Refining a nanobody against an AraC-type DNA-binding protein

The surface this nanobody covers is a mostly helical patch on an AraC-type DNA-binding protein. Distant stretches of the target's sequence meet there, presenting hydrophobic side chains among polar and charged ones. All the structures and binding changes described here are computed predictions, not measurements.

Target sequence: MNKQRQLASIGEALSILQDEVCHIITVQYWAQAVGYECSKKFSNVFRNEFGKRPQPVLISFRTRKAIALVRKSNLSNYEIAQKLKLRNEKGLYQFVKEQTGHSPTAIQNMVASDYQRLQKRLCNKISE

Starting nanobody: EVQLVESGGGLVQAGGSLRLSCVASGIFFAGSPFAWYRQPPGNERDWVATIWGTGGSYADSVKGRFTVSRDNAKNTLYLQMNSLEPEDTATYYCWDILDDIWGQGTLVTVSS

Folding the sequences together gives this model.
Amino acid sequence: MNKQRQLASIGEALSILQDEVCHIITVQYWAQAVGYECSKKFSNVFRNEFGKRPQPVLISFRTRKAIALVRKSNLSNYEIAQKLKLRNEKGLYQFVKEQTGHSPTAIQNMVASDYQRLQKRLCNKISE
Amino acid sequence: EVQLVESGGGLVQAGGSLRLSCVASGIFFAGSPFAWYRQPPGNERDWVATIWGTGGSYADSVKGRFTVSRDNAKNTLYLQMNSLEPEDTATYYCWDILDDIWGQGTLVTVSS
């Protein structure tokens, strides 16, 4: 029987990203993971479905993963950078600071209420 | 932290309807992307629907029969399931995609 691999629905794009968030570091890789040959076509279909461009969404998911690892894991900043395929500890610092306004150390040491406030602000950002 | 609690499952005859609810507690619900998944007995979890904002995307197998919606005032996600078939029998889960948090699931059994 001739089987052809079926493209995942664009509606699964966010689920696929979350499942592979440490590995999907570019829109091109995200497009491939969903089953699109062309990242431009993926971006157009994604925008038609969700009203948003993929790149900011990808960055938001990566940001959310980064701060979760900083906050909840016993991993060093070096190990977190490796897991997220960032160049090094400085790369993690720059990414987290740019995206959240806080250093990794600040996030690690936040009281729970401030951390929840940050999570809400980042969620609102993805909703824009 | 966000916790998700599904409810509304039960036994229903083929052709019937059920509405599942997923109540989120904890932090901000509105605007966040959520999904419904289902796990038929002895099988893997299958994607059912995704909602981000007010729009929904659906798996082909449920399109036209299921509708996903949300009530931000109640922090509640809904899955309206109509024209149920025995193949819809599964444990249904909601998933906060961005936060990677799953509910405990609610069982739907569709008898012929």

Residues are numbered sequentially along each chain, not by an antibody scheme. Each trial makes one or more replacements in the template, meaning the best design so far, and is judged against it. The starting nanobody meets the target with its three binding loops, CDR1, CDR2 and CDR3, and with part of its framework.

The first trial, G31I in CDR1, gives a variant predicted to associate about as readily as the template. Glycine makes a backbone hydrogen bond to the target's S127, whereas isoleucine rests against C123, N124 and S127. The added contact may simply offset the lost bond, and the template stays as it is.

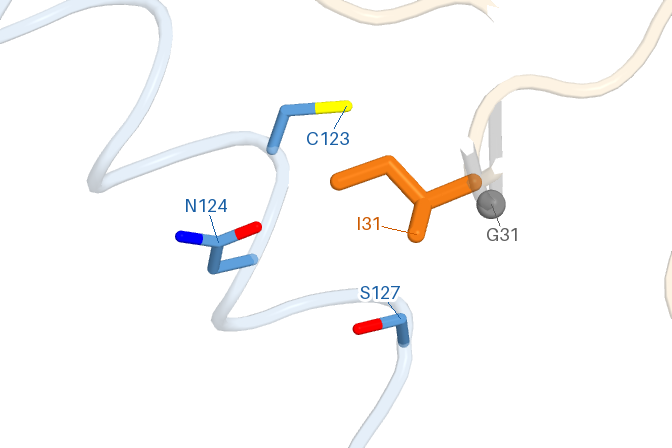
G31I, with the old residue in gray, the new one in orange and the target's C123, N124 and S127 in blue. Each close-up shows one of several predicted models, with close polar atoms joined by dashes; the text counts only contacts that most of the models share.

The binder with D100S in CDR3 is predicted to roughly match the template. Aspartate and serine both lie against the target's Q18, which suggests that this contact does not need a negative charge. D100 stays.

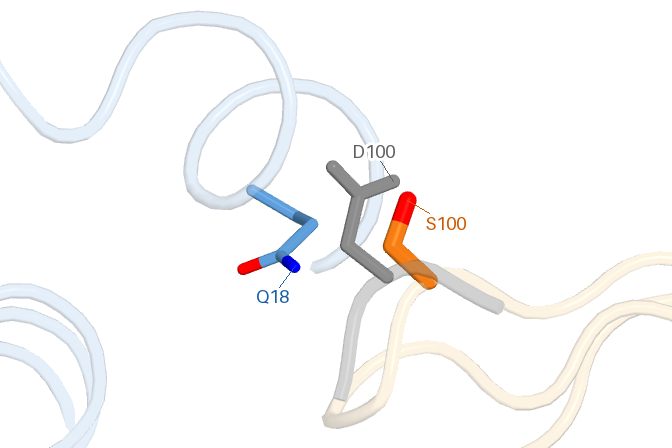
D100S beside the target's Q18.

T50S, in CDR2, is classed by the prediction as affinity-reducing. Serine keeps the hydrogen bond to the backbone of the target's G11, and the binder's E1 even gains one to the target's Q116. These contacts do not explain the loss, though threonine's extra methyl group may help fill space or orient the hydroxyl.

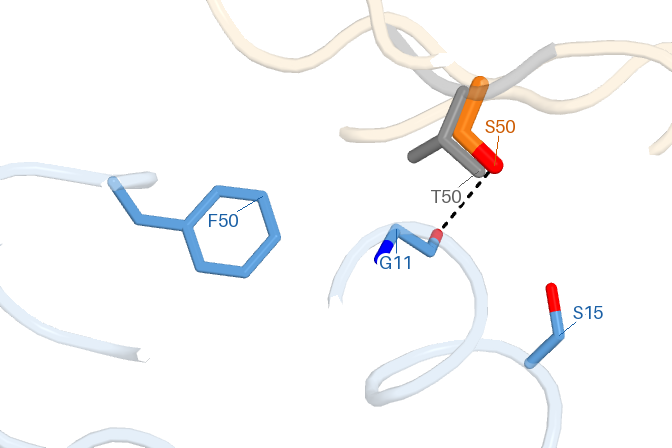
T50S with the target's G11, S15 and F50.

The CDR3 pair W95F+L98K is predicted to bind far more loosely than the template. The original tryptophan lies against the target's S15 and Q18, while the leucine bonds to Q18 through its backbone and nestles among F61, R64, C123 and I126. The variant cannot be placed reliably on the target. A lysine in largely hydrophobic surroundings beside an arginine is a plausible problem, but neither replacement is tested alone.

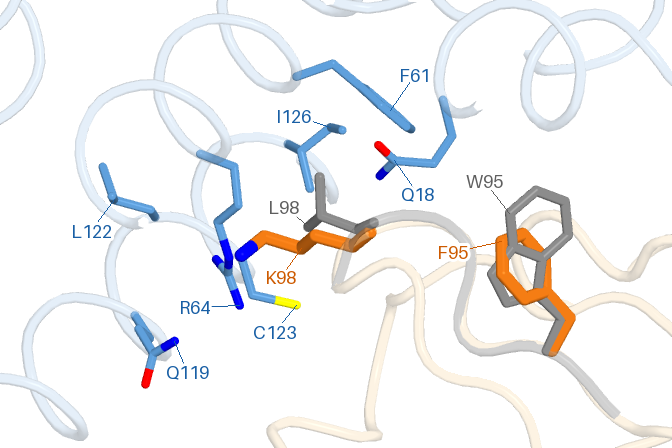
W95F+L98K laid onto the template's pose, near target residues including Q18, F61, R64 and I126.

With S57E in CDR2, the computed strength of binding shrinks sharply. Serine forms a hydrogen bond with the target's E49, whereas the variant has no dependable bound arrangement. A likely reason is that glutamate brings a longer, negatively charged side chain up against another negative charge.

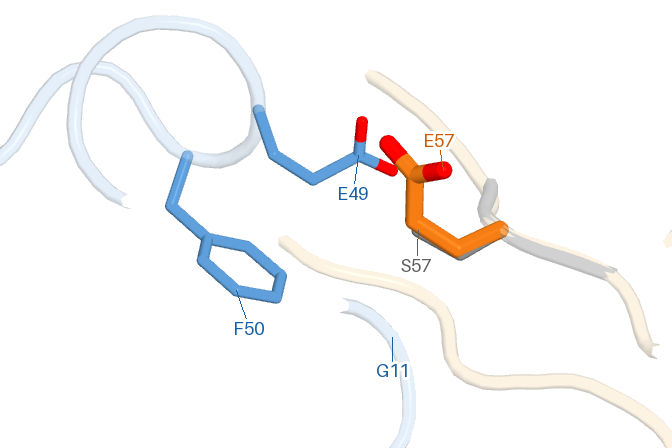
S57E laid onto the template's pose, with the target's G11, E49 and F50.

The A30F variant, altered in CDR1, is expected to associate less readily than the template. Alanine only grazes the target's C123 and S127, and phenylalanine does no more with N124 and S127. The ring finds no real site to fill, although the contacts leave the penalty unexplained.

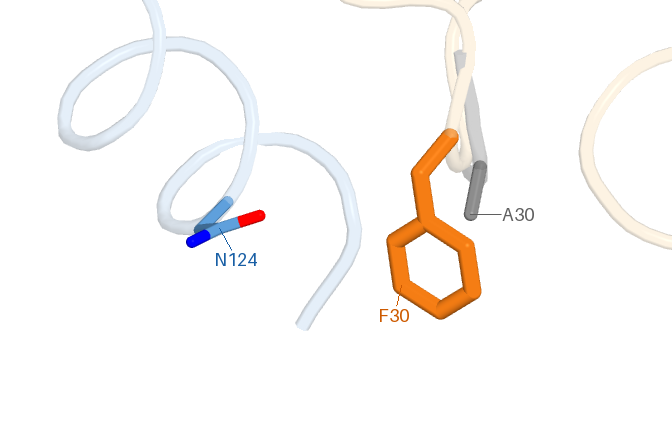
A30F near the target's N124.

The binder with W52L in CDR2 is predicted to outbind the template. Both side chains touch the target's L14, F50 and K52, but leucine gives up V57 and I126 and reaches F46. Elsewhere, the binder's T50 and S57 settle against the target's F50 and E49, respectively. Its P33 shifts from the target's L14 to F61, and its G31 loses the bond to S127. The smaller hydrophobic residue may let CDR2 sit closer. W52L enters the template.

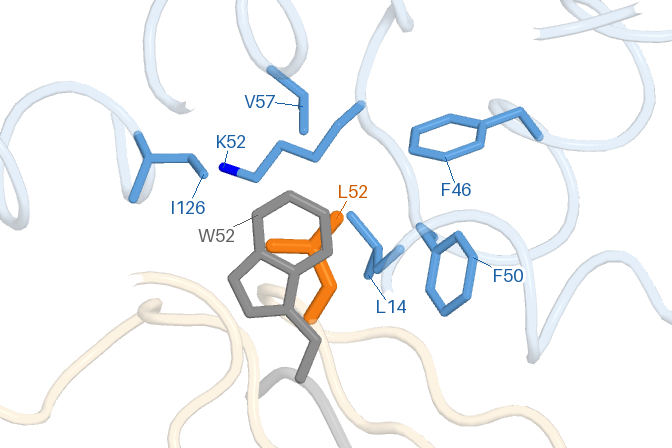
W52L among the target's L14, F46, F50, K52, V57 and I126.

F28R, in CDR1, lowers predicted affinity. Phenylalanine lies along the target's K120, C123 and N124, whereas arginine touches Q119 and comes close to R64. Lost aromatic contact and repulsion between positive charges probably outweigh the contact gained between the binder's L98 and the target's I126.

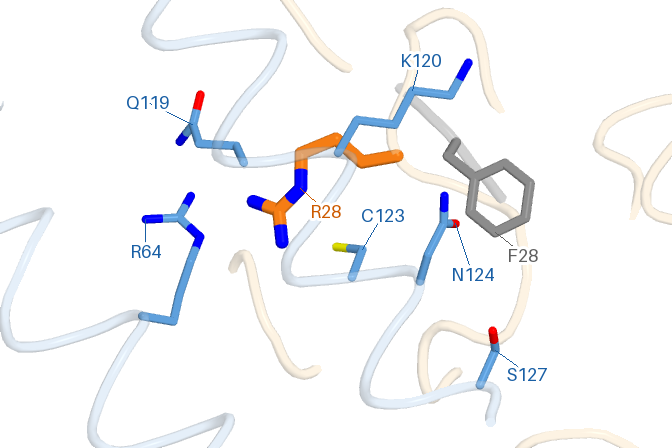
F28R with target residues including R64, Q119, K120, C123 and N124.

I97T+D99N, in CDR3, comes out tighter than the template in the prediction. Threonine keeps the backbone bond to the target's Q18 and the contact with F61, but no longer reaches L14. Asparagine turns a salt bridge with the target's R64 into a hydrogen bond. In CDR1, F28 leaves the target's K120, while F29 comes to lie along Q119, K120 and C123. This trial cannot divide the credit, and both replacements join W52L in the template.

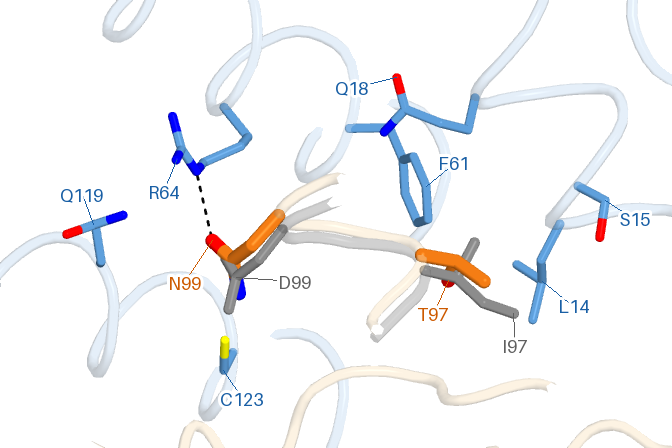
I97T+D99N with target residues including L14, Q18, F61 and R64.

For the reversal L52W, modelled binding weakens. Tryptophan regains the target's V57 and I126 and loses F46. Meanwhile the binder's T50 no longer presses on the target's F50, nor its S57 on E49 and F50. Leucine is thus preferred in two backgrounds, supporting the idea that bulk here costs its neighbors their fit. L52 stays.

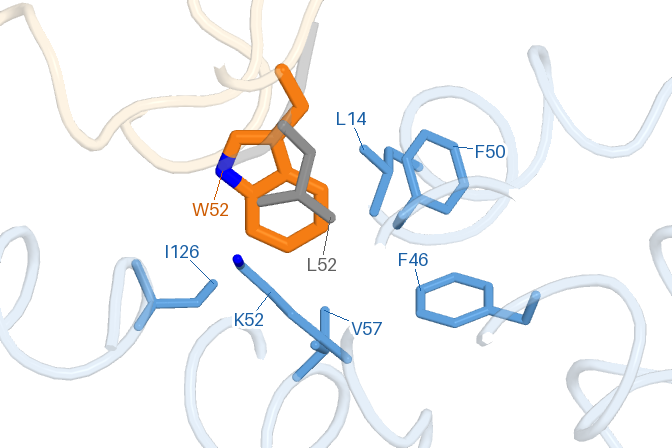
L52W among the target's L14, F46, F50, K52, V57 and I126.

The D100N variant is computed to associate about as readily as the template. Asparagine leans on the target's Q18, just as aspartate and serine do, so this position appears tolerant of small polar residues, charged or not. The template is unchanged.

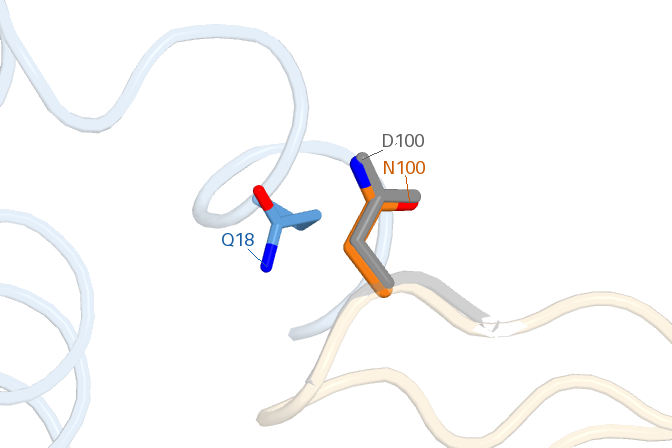
D100N beside the target's Q18.

The binder with G31D+T50L is predicted to underperform the template. Aspartate forms a hydrogen bond with the target's S127, which glycine now only brushes. Leucine adds contact with the target's L14 but has no hydroxyl to bond to the G11 backbone, and the binder's F29 loses its hold on Q119, K120 and C123. Either loss could matter, and the pairing leaves the cause open.

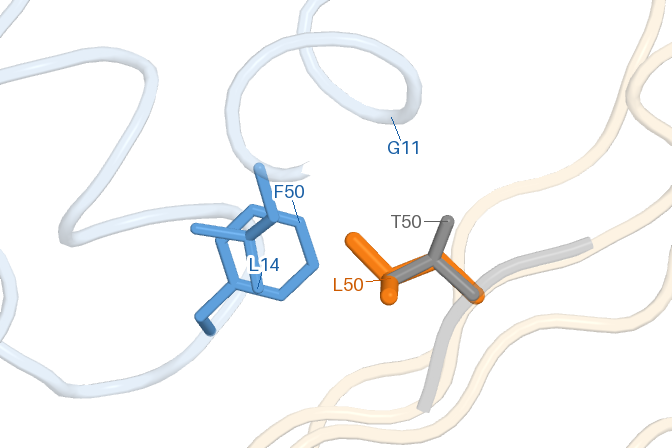
The T50L replacement with the target's G11, L14 and F50.

S32D, in CDR1, is computed to be affinity-reducing. Serine skims the target's C123, and aspartate skims C123 and I126. The larger changes lie elsewhere: the binder's T97 and L98 lose their backbone bonds to the target's Q18, and its F29 loses contact with K120. A charge beside this hydrophobic surface may disturb the seating of both loops.

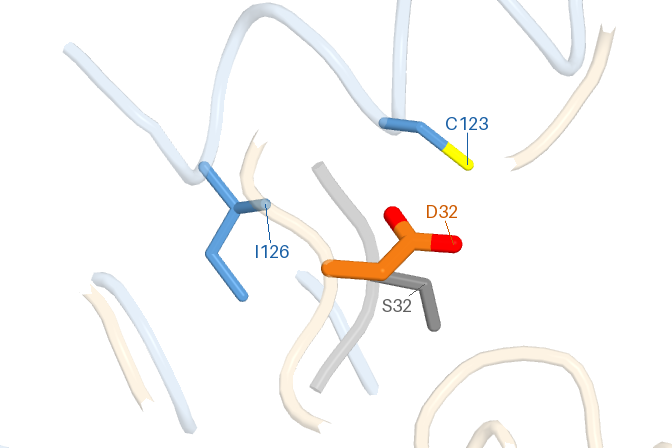
S32D near the target's C123 and I126.

G55S, in CDR2, is predicted to make binding tighter. Glycine hardly reaches the target's E49 and F50, whereas serine rests against F50 and forms a hydrogen bond with its backbone. The binder's framework residue Y37 also regains close contact with the target's S15. A small polar side chain seems to suit this gap, supplying a bond with little bulk. G55S is carried forward with W52L, I97T and D99N.

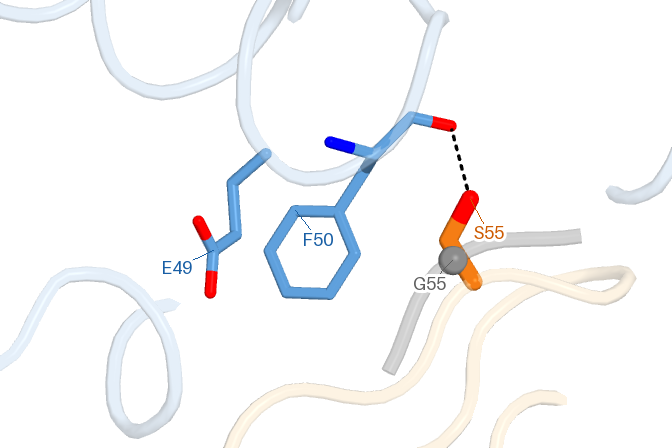
G55S with the target's E49 and F50.

For P33F+T50V, spanning CDR1 and CDR2, the predicted strength of binding falls steeply. Phenylalanine keeps proline's contacts with the target's L14 and I126 but trades F61 for F50 and V57. Valine, though shaped like threonine, loses the bond to the target's G11. The binder's L52 also parts from L14 and F50, and its Y37 from S15. The ring may crowd out L52, but its effect cannot be separated from that of the missing hydroxyl.

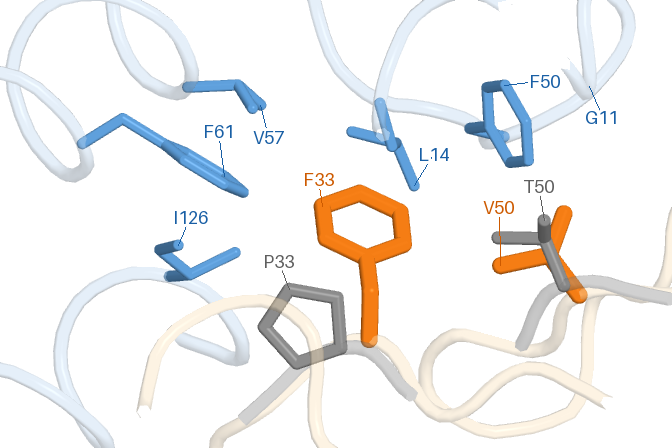
P33F+T50V with the target's G11, L14, F50, V57, F61 and I126.

The G31D+Y58T variant is expected to associate about as readily as the template, and is not kept. Aspartate lies against the target's C123 and S127, where glycine makes only glancing contact. In CDR2, tyrosine just reaches the target's S9, and threonine has no consistent partner. Unless the effects cancel, both positions are tolerant, which points tentatively to T50L as the trouble in G31D+T50L.

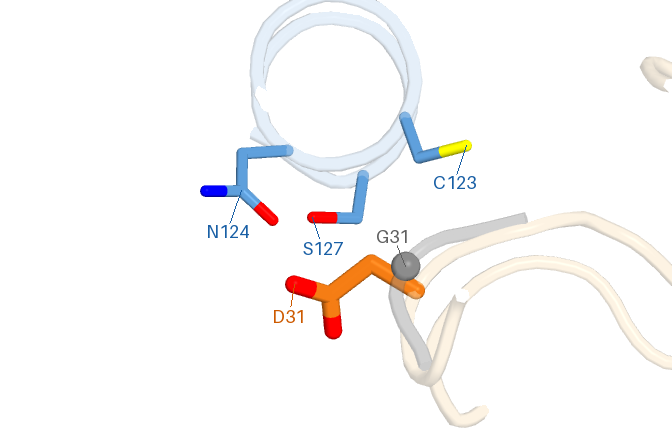
The G31D replacement with the target's C123, N124 and S127.

The binder with the reversal N99D falls short of the template in predicted binding. The hydrogen bond to the target's R64 becomes a salt bridge again, while the binder's Y37 loses its close fit against S15. This isolates a preference for asparagine in the present background. One possible reason is that stripping water from a charged group costs more than the salt bridge repays.

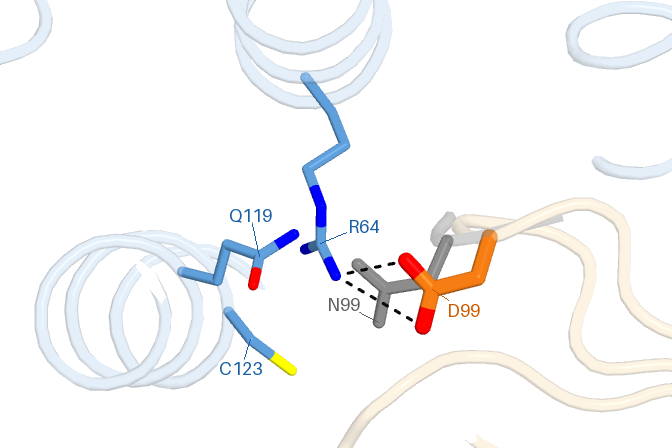
N99D with the target's R64, Q119 and C123.

S55P reduces modelled affinity. Serine's contact with the target's F50 and its bond to that backbone both disappear, leaving proline in faint contact with E49. Like glycine, proline has no hydroxyl, which fits the idea that this bond is what makes serine useful. S55 stays.

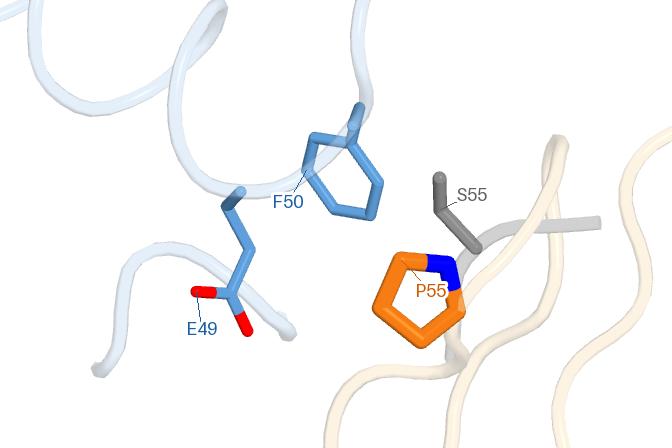
S55P with the target's E49 and F50.

T97P is predicted to bind far more loosely than the template. Proline still touches the target's F61, but the backbone bond to Q18 is gone. The binder's I27, Y37 and L52 also lose contact with the target's Q116, S15 and L14, respectively. Proline lacks a backbone NH and restricts the chain's shape, so it may distort CDR3 in a way that isoleucine and threonine do not.

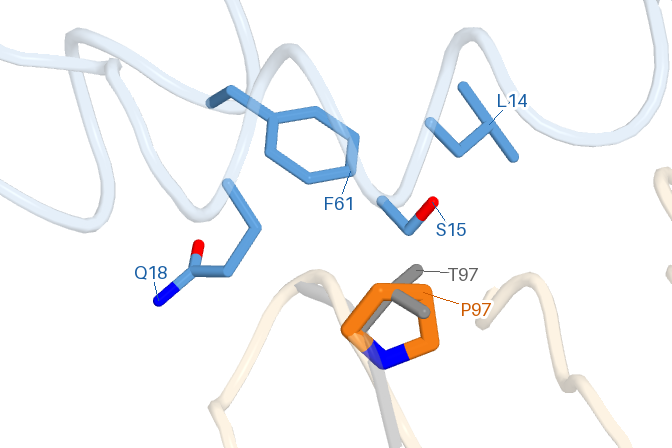
T97P with the target's L14, S15, Q18 and F61.

The best design overall carries W52L+G55S+I97T+D99N. It is predicted to bind far better than the starting nanobody, and its interface is modelled with confidence.

Final nanobody: EVQLVESGGGLVQAGGSLRLSCVASGIFFAGSPFAWYRQPPGNERDWVATILGTSGSYADSVKGRFTVSRDNAKNTLYLQMNSLEPEDTATYYCWDTLNDIWGQGTLVTVSS

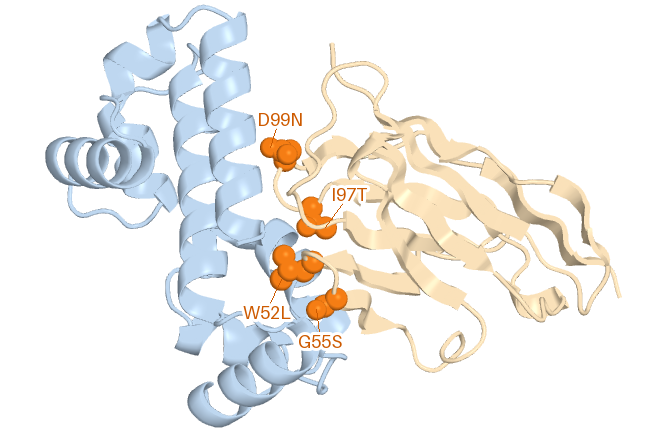
The whole final complex, with the target in pale blue, the binder in pale orange and the side chains of W52L, G55S, I97T and D99N as orange spheres.

Against this target, the predictions favor modestly sized side chains in CDR2. Leucine at 52 suits the target's L14 and F50 better than tryptophan does. Around it, hydroxyl-bearing residues supply hydrogen bonds: threonine at 50 to the target's G11 backbone, serine at 55 to its F50 backbone and serine at 57 to its E49.

In CDR3, they favor a backbone at 97 and 98 that can bond to the target's Q18, with leucine at 98 against F61, C123 and I126, and a neutral asparagine at 99 facing R64. The binder's I27, F29, P33, Y37, W47 and W95 add hydrophobic and aromatic contact, though none is varied alone. Positions 31, 100 and perhaps 58 appear tolerant.

The predictions argue against negative charge at binder positions 32, 57 and 99, arginine at 28, bulky rings at 30 and 52, serine at 50, and proline at 55 or 97. Phenylalanine at 33 or 95, lysine at 98 and a purely hydrophobic residue at 50 also call for caution, although that evidence comes only from paired replacements.